The target is a pyridoxamine 5'-phosphate oxidase N-terminal domain-containing protein from Actinomycetes, and the chain used here may be one domain of it. Its binding site is built largely from loops, with contributions from helices and strands, and mixes hydrophobic side chains with charged ones.

Target sequence: MTAIFDEAVRARLQAPNIWYVGTVFADGAPQVSPMWVDLEGEGELMFNTSVGRVKEENLRRDPRVYLSHADAADPFDRVQISGEVARFIEGQEAHDHMDRLARKYLGSERFEWIMPGEQRVAVIVRPVKVRHIVGVERFRPGGPVPAP

Starting minibinder, 94 residues: MSEKEKEVRAELKRLAKRFFESARRGDLDKALSYLEEMVKVKEENGVKTEILLEALFQNDDEYDFLLLFMARVGQKRDPEKLNKVMDKMFGVKR

Backbone model:
Amino acid sequence: MTAIFDEAVRARLQAPNIWYVGTVFADGAPQVSPMWVDLEGEGELMFNTSVGRVKEENLRRDPRVYLSHADAADPFDRVQISGEVARFIEGQEAHDHMDRLARKYLGSERFEWIMPGEQRVAVIVRPVKVRHIVGVERFRPGGPVPAP
Amino acid sequence: MSEKEKEVRAELKRLAKRFFESARRGDLDKALSYLEEMVKVKEENGVKTEILLEALFQNDDEYDFLLLFMARVGQKRDPEKLNKVMDKMFGVKR
């Protein structure tokens, strides 16, 4: 079942926000790392890595992906996405995807700073669950404790 | 490997450590200066790009960190200066 990005979540994916991306090791332990992320089409997202990286190996074994972003000015304004890898993109198209990220995050037309001998991989993710959470109603310091 | 090469690698590793420490503290100007110094060491000793990059990147985390640093400098400082330093570090010719 594919979740839908609303306009607010699409804007968060389009802006140069840092997202924490979780993948799962074979033993079930999580690996979490900060990533550049972009909207892909209208309803998917993408990030870029390389062949042989821990997150790439994890995702080829287990396609579950977890992403979190909190607003820099208000950490209680946050987006959480659970998803699955829809496809891996390799070759020149993966470089073109990396160039898109460089334009967004760096203002550079191309991303030129790839480790020698590395092959870029774009990871396209289909959302399964999307939550945009705003506010602190569950708990406030010094105030009444809300019901569970 | 030669004694000279061992000394250059050790110096590059010391500079890389200072880069990460400065960048983690948010001292972006100092962090960039350590990268510039690494480039200078590489050029003065005629060492390959791979030797500089080996000193910076031991694992996935360090390259990911560099990407975060680049985004922050590009947004708050001078992206052209950043790009020139990165070009020299990675051996990019334009």

All structures and binding effects described here are computed, and none is measured.

In the starting model, the binder's helix 4 forms salt bridges from Asp60 to target Arg53 and from Asp64 to target Arg53 and Lys55. Further along that helix, Leu67, Leu68 and Ala71 cover a patch made of target Ile18, Pro34 and Trp36. Helix 5 and nearby binder residues meet the target loop running from Phe111 to Pro116. Each design is made from, and compared with, the best one so far, called the reference.

The first design carries F90V and scores far below the starting reference. Phe90, in binder helix 5, rests against target Trp113, Ile114 and Met115, whereas with valine the model cannot place the binder reliably. A short, branched side chain probably cannot span this stretch of loop as a ring does. Phe90 stays.

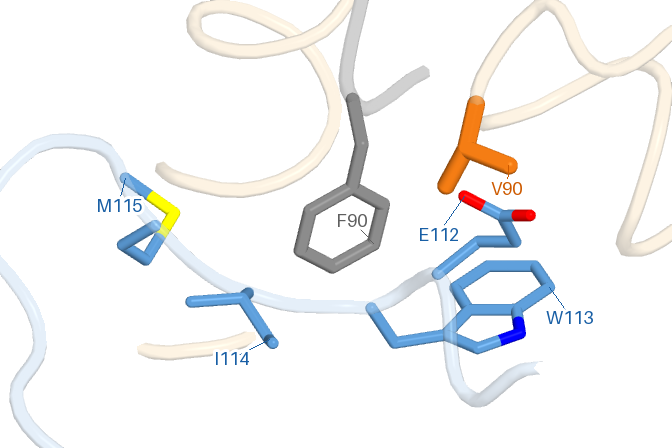
F90V beside target Glu112, Trp113, Ile114 and Met115, with the old side chain in gray, the new one in orange and target residues in blue. Here and below, any dashes link polar atoms that lie close in one sampled model; the text goes by what most predictions agree on, which may be fewer bonds.

With L68H, in helix 4, predicted binding is about the same. Leucine touches target Ile18 and Pro34, while histidine keeps only Ile18. The contact with Pro34 therefore seems dispensable here, but the substitution brings no advantage and is not kept.

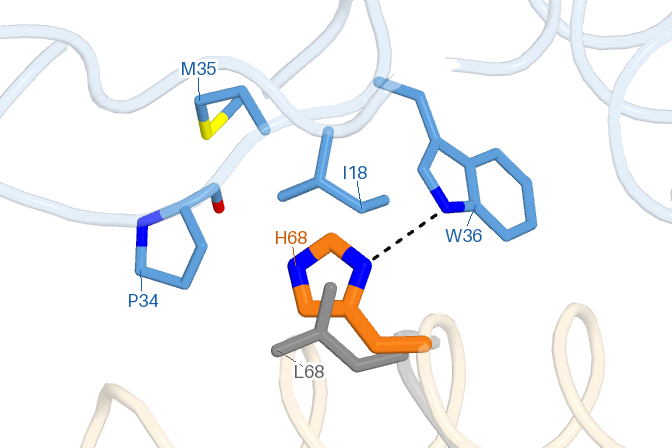
L68H with target Ile18, Pro34, Met35 and Trp36.

The L53K design is far less likely to bind, by the model. Leu53 in helix 3 lies against target Met115 and Pro116, and the lysine variant has no dependable bound arrangement. A likely reason is that these nonpolar partners offer nothing to compensate a charged group for losing its surrounding water. Leucine is retained.

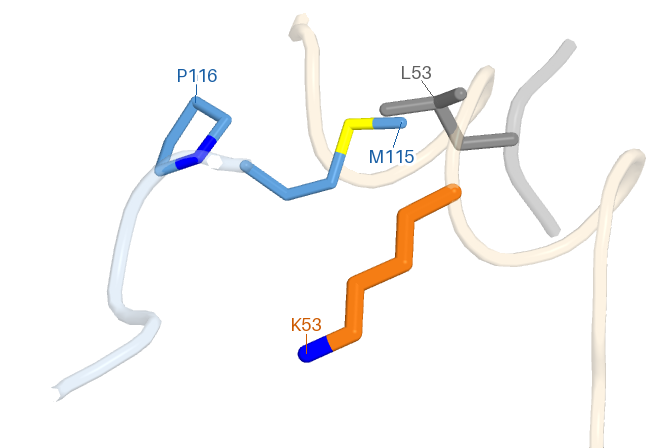
L53K near target Met115 and Pro116.

E50M, a turn earlier in the same helix, scores level with the reference. Glutamate only grazes target Pro116, and methionine settles against it. An added hydrophobic contact need not improve a design, and this one is not carried forward.

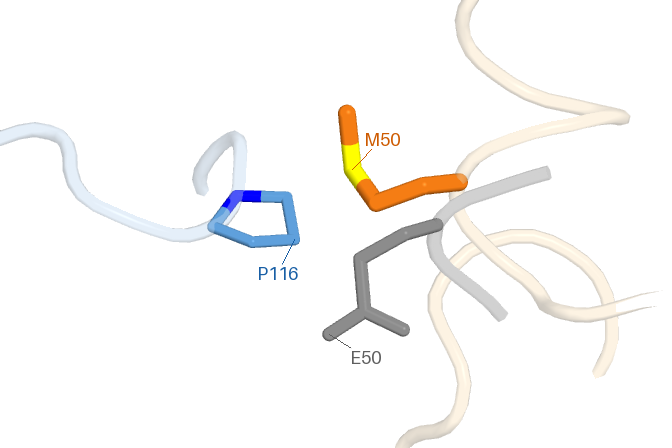
E50M next to target Pro116.

At the binder's C-terminus, R94F gives a poorer predicted binder. Arginine lightly brushes target Glu112 and Trp113, while phenylalanine finds no lasting partner. The positive charge may be useful near the acidic Glu112 even without close contact. Arg94 remains.

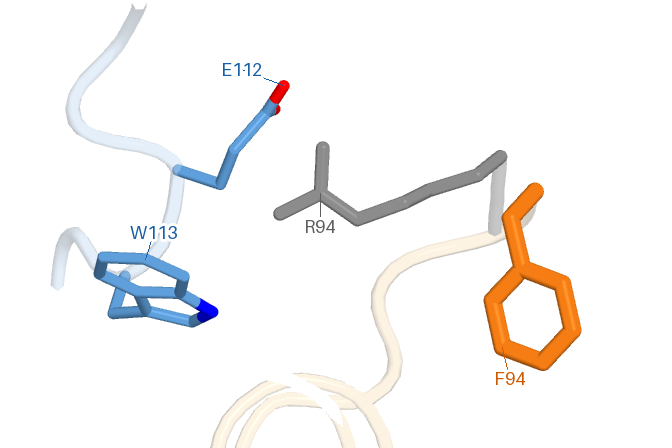
R94F with target Glu112 and Trp113.

The predicted effect of R9Y, in helix 1, is neutral. Neither side chain holds a contact with the target. Elsewhere, binder Gln75 gains a hydrogen bond to the backbone of target Pro16, and binder Asp60 loses its bond to the backbone of target Val54. These distant shifts bring no net benefit, and the reference is unchanged.

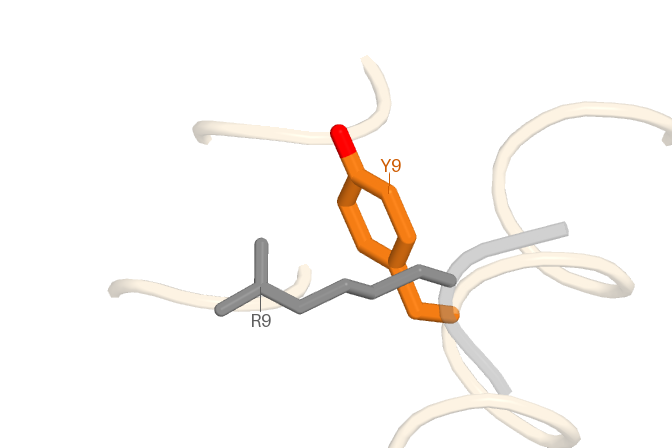
R9Y, with no target residue close enough to be drawn.

The V92A design is predicted to bind more weakly. Val92, in the binder's tail, leans on target Glu112, whereas alanine only skims Glu112 and Trp113. Even a charged residue such as glutamate has methylene groups to pack against, and alanine is probably too short to use them. Valine is kept.

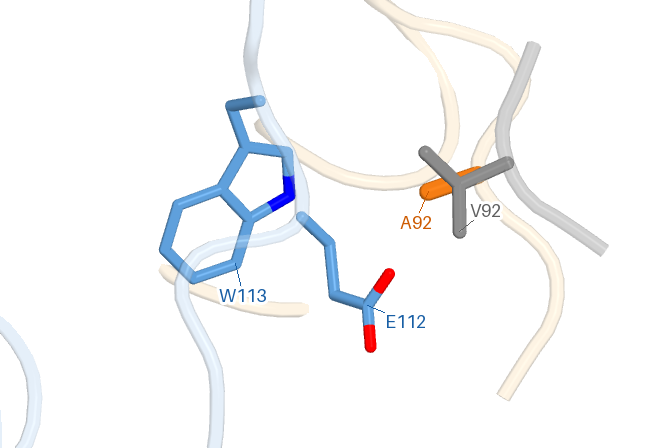
V92A beside target Glu112 and Trp113.

Q75R, in helix 4, leaves predicted binding essentially unchanged. Glutamine makes glancing contact with target Pro16 and Tyr105, and arginine only with Pro16. The position appears to lie on the rim of the interface, where the new charge finds no partner, so Gln75 stays.

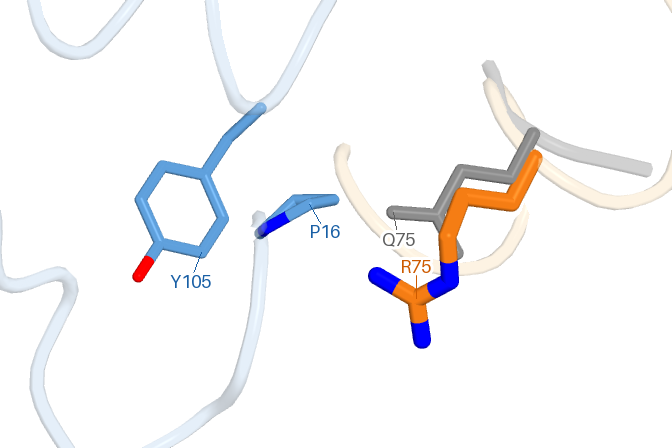
Q75R near target Pro16 and Tyr105.

The next design combines Y63I and D64N in helix 4 and scores below the reference. Tyr63 contacts target Arg53, Phe111 and Met115 and hydrogen-bonds to the backbone of Trp113; isoleucine retains only Arg53. Neutral Asn64 gives up the salt bridges to target Arg53 and Lys55 and sits loosely by Ser33, Pro34 and Lys55. Binder Glu50 does gain contact with target Pro116. Losing either the ring or the charge could explain the decline, but their effects cannot be separated, and both substitutions are dropped.

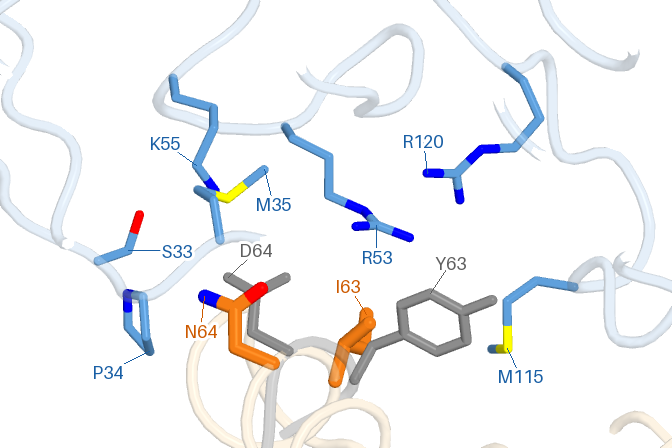
Y63I and D64N among target Ser33, Pro34, Arg53, Lys55, Met115 and Arg120.

F90I has a strongly negative predicted effect. As with valine, replacing the ring that covers target Trp113, Ile114 and Met115 leaves no convincing model of the complex. Isoleucine is larger than valine and very hydrophobic, so hydrophobicity alone seems insufficient. Both residues lack a flat face and branch at the beta carbon, which suits a helix less well. The reference keeps Phe90.

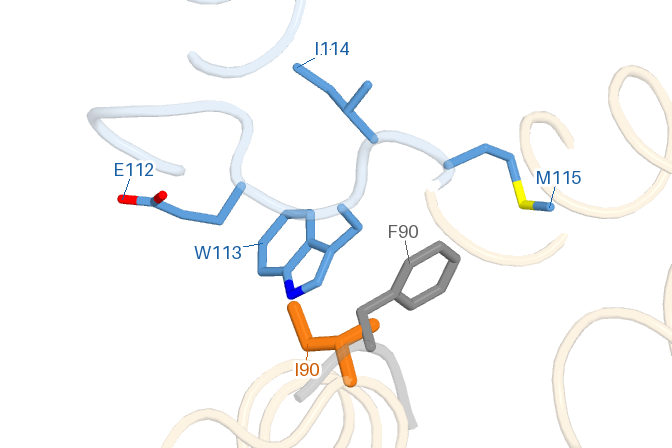
F90I laid onto the earlier design's pose, with target Glu112, Trp113, Ile114 and Met115.

D87L, also in helix 5, makes the design less likely to bind, by the model. Aspartate hydrogen-bonds to target Trp113, and leucine exchanges that bond for nonpolar contact with Glu112 and Trp113. Binder Tyr63 also loses touch with target Phe111. The directed polar interaction is apparently worth more than the extra packing, and Asp87 is retained.

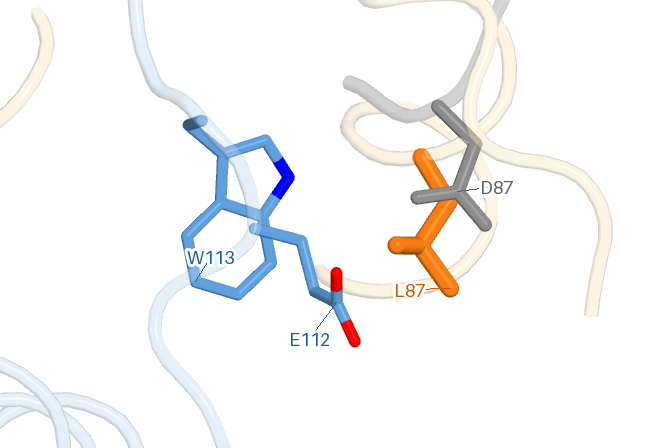
D87L with target Glu112 and Trp113.

G74A, in helix 4, yields a better predicted binder. Glycine has no stable contact with the target, while the methyl group of alanine reaches target Leu106. Alanine also favors a helix more than glycine does, so both packing and helix stability may contribute. Binder Tyr63 again loses its contact with target Phe111, which suggests that this loss is tolerable. The G74A design becomes the reference.

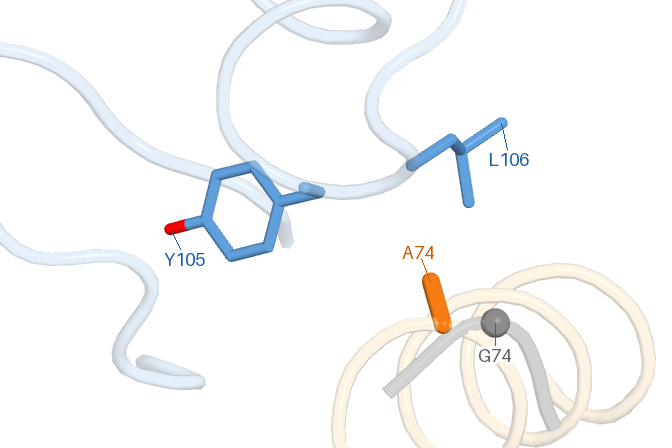
G74A beside target Tyr105 and Leu106.

On this background, F90Y scores about the same as the reference. Tyrosine preserves the contacts with target Trp113, Ile114 and Met115, supporting the idea that the position needs an aromatic ring. Nearby, binder Tyr63 trades its hydrogen bond to the Trp113 backbone for one to target Arg120. Binder Leu53 loses contact with target Pro116, as does binder Phe57 with target Met115. The reference stays as it is.

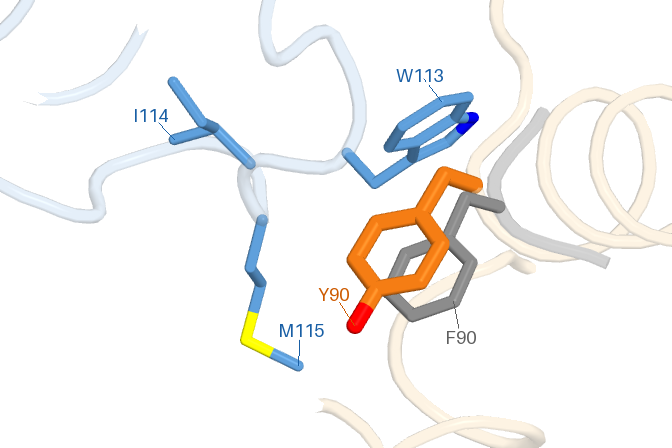
F90Y against target Trp113, Ile114 and Met115.

With N83F, in helix 5, the design is predicted to bind more tightly. Asparagine touches only target Trp113, whereas phenylalanine extends across Leu106, Ser108 and Trp113. Binder Tyr63 also regains target Phe111. The larger ring plausibly fills the space between the target's leucine and tryptophan and shields both from water. N83F joins G74A in the reference.

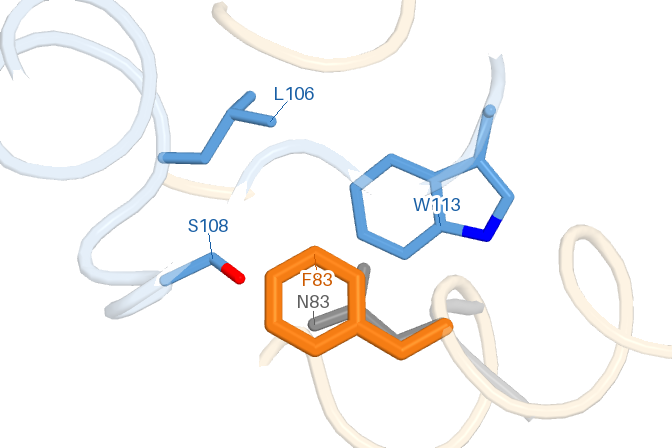
N83F with target Leu106, Ser108 and Trp113.

A design pairing L67M with F90Y scores above that reference. Met67 in helix 4 meets target Trp36 and Phe111, just as leucine does, and Tyr90 keeps the ring's contacts with target Trp113, Ile114 and Met115. The differences lie elsewhere. Binder Glu50 takes over from Leu53 against target Pro116, and binder Asp64 gains contact with target Pro34. Binder Tyr63 bonds to target Arg120 while letting go of Phe111 and the Trp113 backbone.

Flexible methionine may fit the aromatic rings more comfortably, but the contacts do not clearly explain the gain. F90Y alone was neutral before Phe83 was present, and L67M has not been tried alone, so the credit belongs to the pair. Both are carried forward.

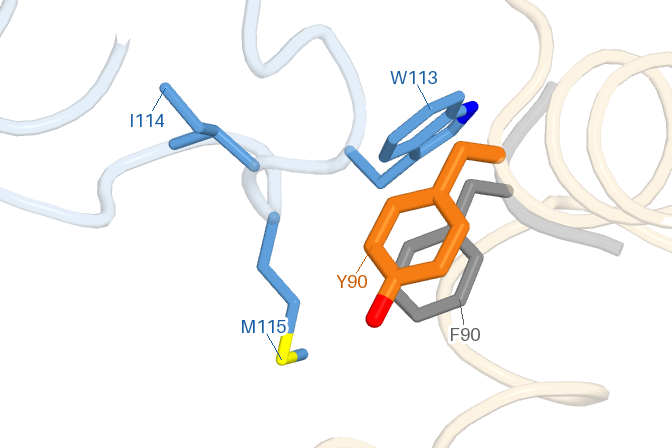
The F90Y substitution of the paired design, with target Trp113, Ile114 and Met115.

F83N restores the original asparagine and gives a much poorer predicted binder. Asn83 still touches target Trp113 and forms a hydrogen bond to Ser108, but the ring's packing against Leu106 and Ser108 is gone. Binder Met70 shifts from target Phe111 to Leu106 and Trp113. Neither the new bond nor that shift appears to replace the ring, which is now favored in two backgrounds. Phe83 stays.

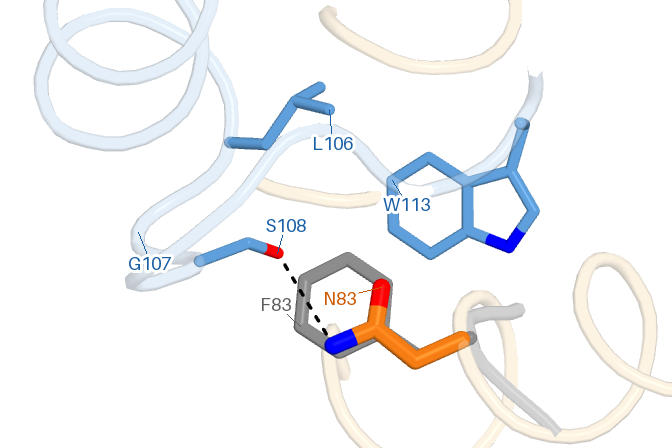
F83N near target Leu106, Gly107, Ser108 and Trp113.

T49G, in helix 3, has no appreciable predicted effect. Threonine is just within reach of target Pro116, and glycine makes no persistent contact. That marginal interaction seems to contribute little, and the substitution is not adopted.

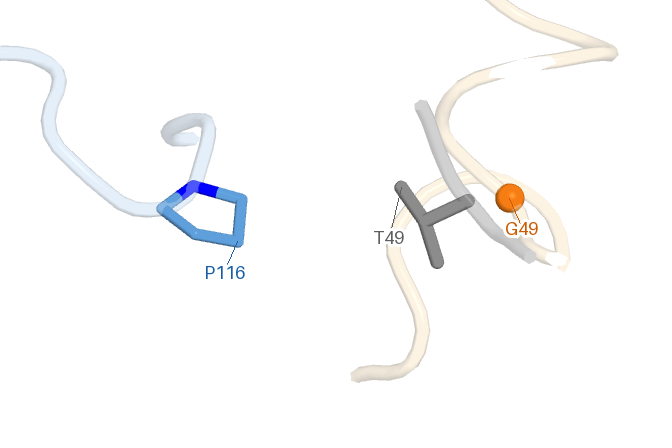
T49G beside target Pro116.

The best design overall carries L67M, G74A, N83F and F90Y. It scores far above the starting design, and its interface is modelled with confidence.

Final sequence: MSEKEKEVRAELKRLAKRFFESARRGDLDKALSYLEEMVKVKEENGVKTEILLEALFQNDDEYDFLMLFMARVAQKRDPEKLFKVMDKMYGVKR

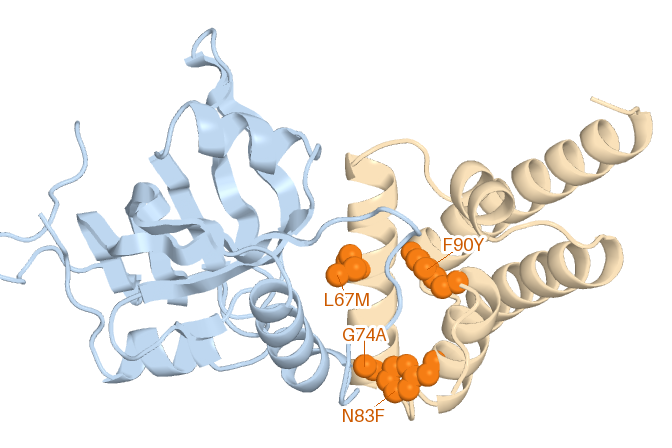
The whole final complex, with the target in pale blue, the binder in pale orange and the side chains that differ from the start as orange spheres.

For this target, the predictions favor aromatic side chains on helix 5 around target Trp113. Binder position 90 takes phenylalanine or tyrosine to cover Trp113, Ile114 and Met115, and phenylalanine at 83 links Trp113 with Leu106 and Ser108. In support, they favor a hydrogen-bonding aspartate at 87, valine at 92 against target Glu112, and arginine at 94, which forms a salt bridge with Glu112 in the final model. Nonpolar Leu53 on the binder covers target Met115.

On helix 4, the predictions favor keeping Tyr63 and Asp64 together, with Asp60 alongside, facing the target's basic Arg53, Lys55 and Arg120. Alanine at 74 suits target Leu106, and methionine at 67, in combination with Tyr90, suits target Trp36 and Phe111. The substitutions tried at binder positions 9, 49, 50, 68 and 75 make little difference. The largest predicted penalties, and so the main things to avoid, are a beta-branched aliphatic residue at 90, lysine at 53 and a return to small, polar asparagine at 83.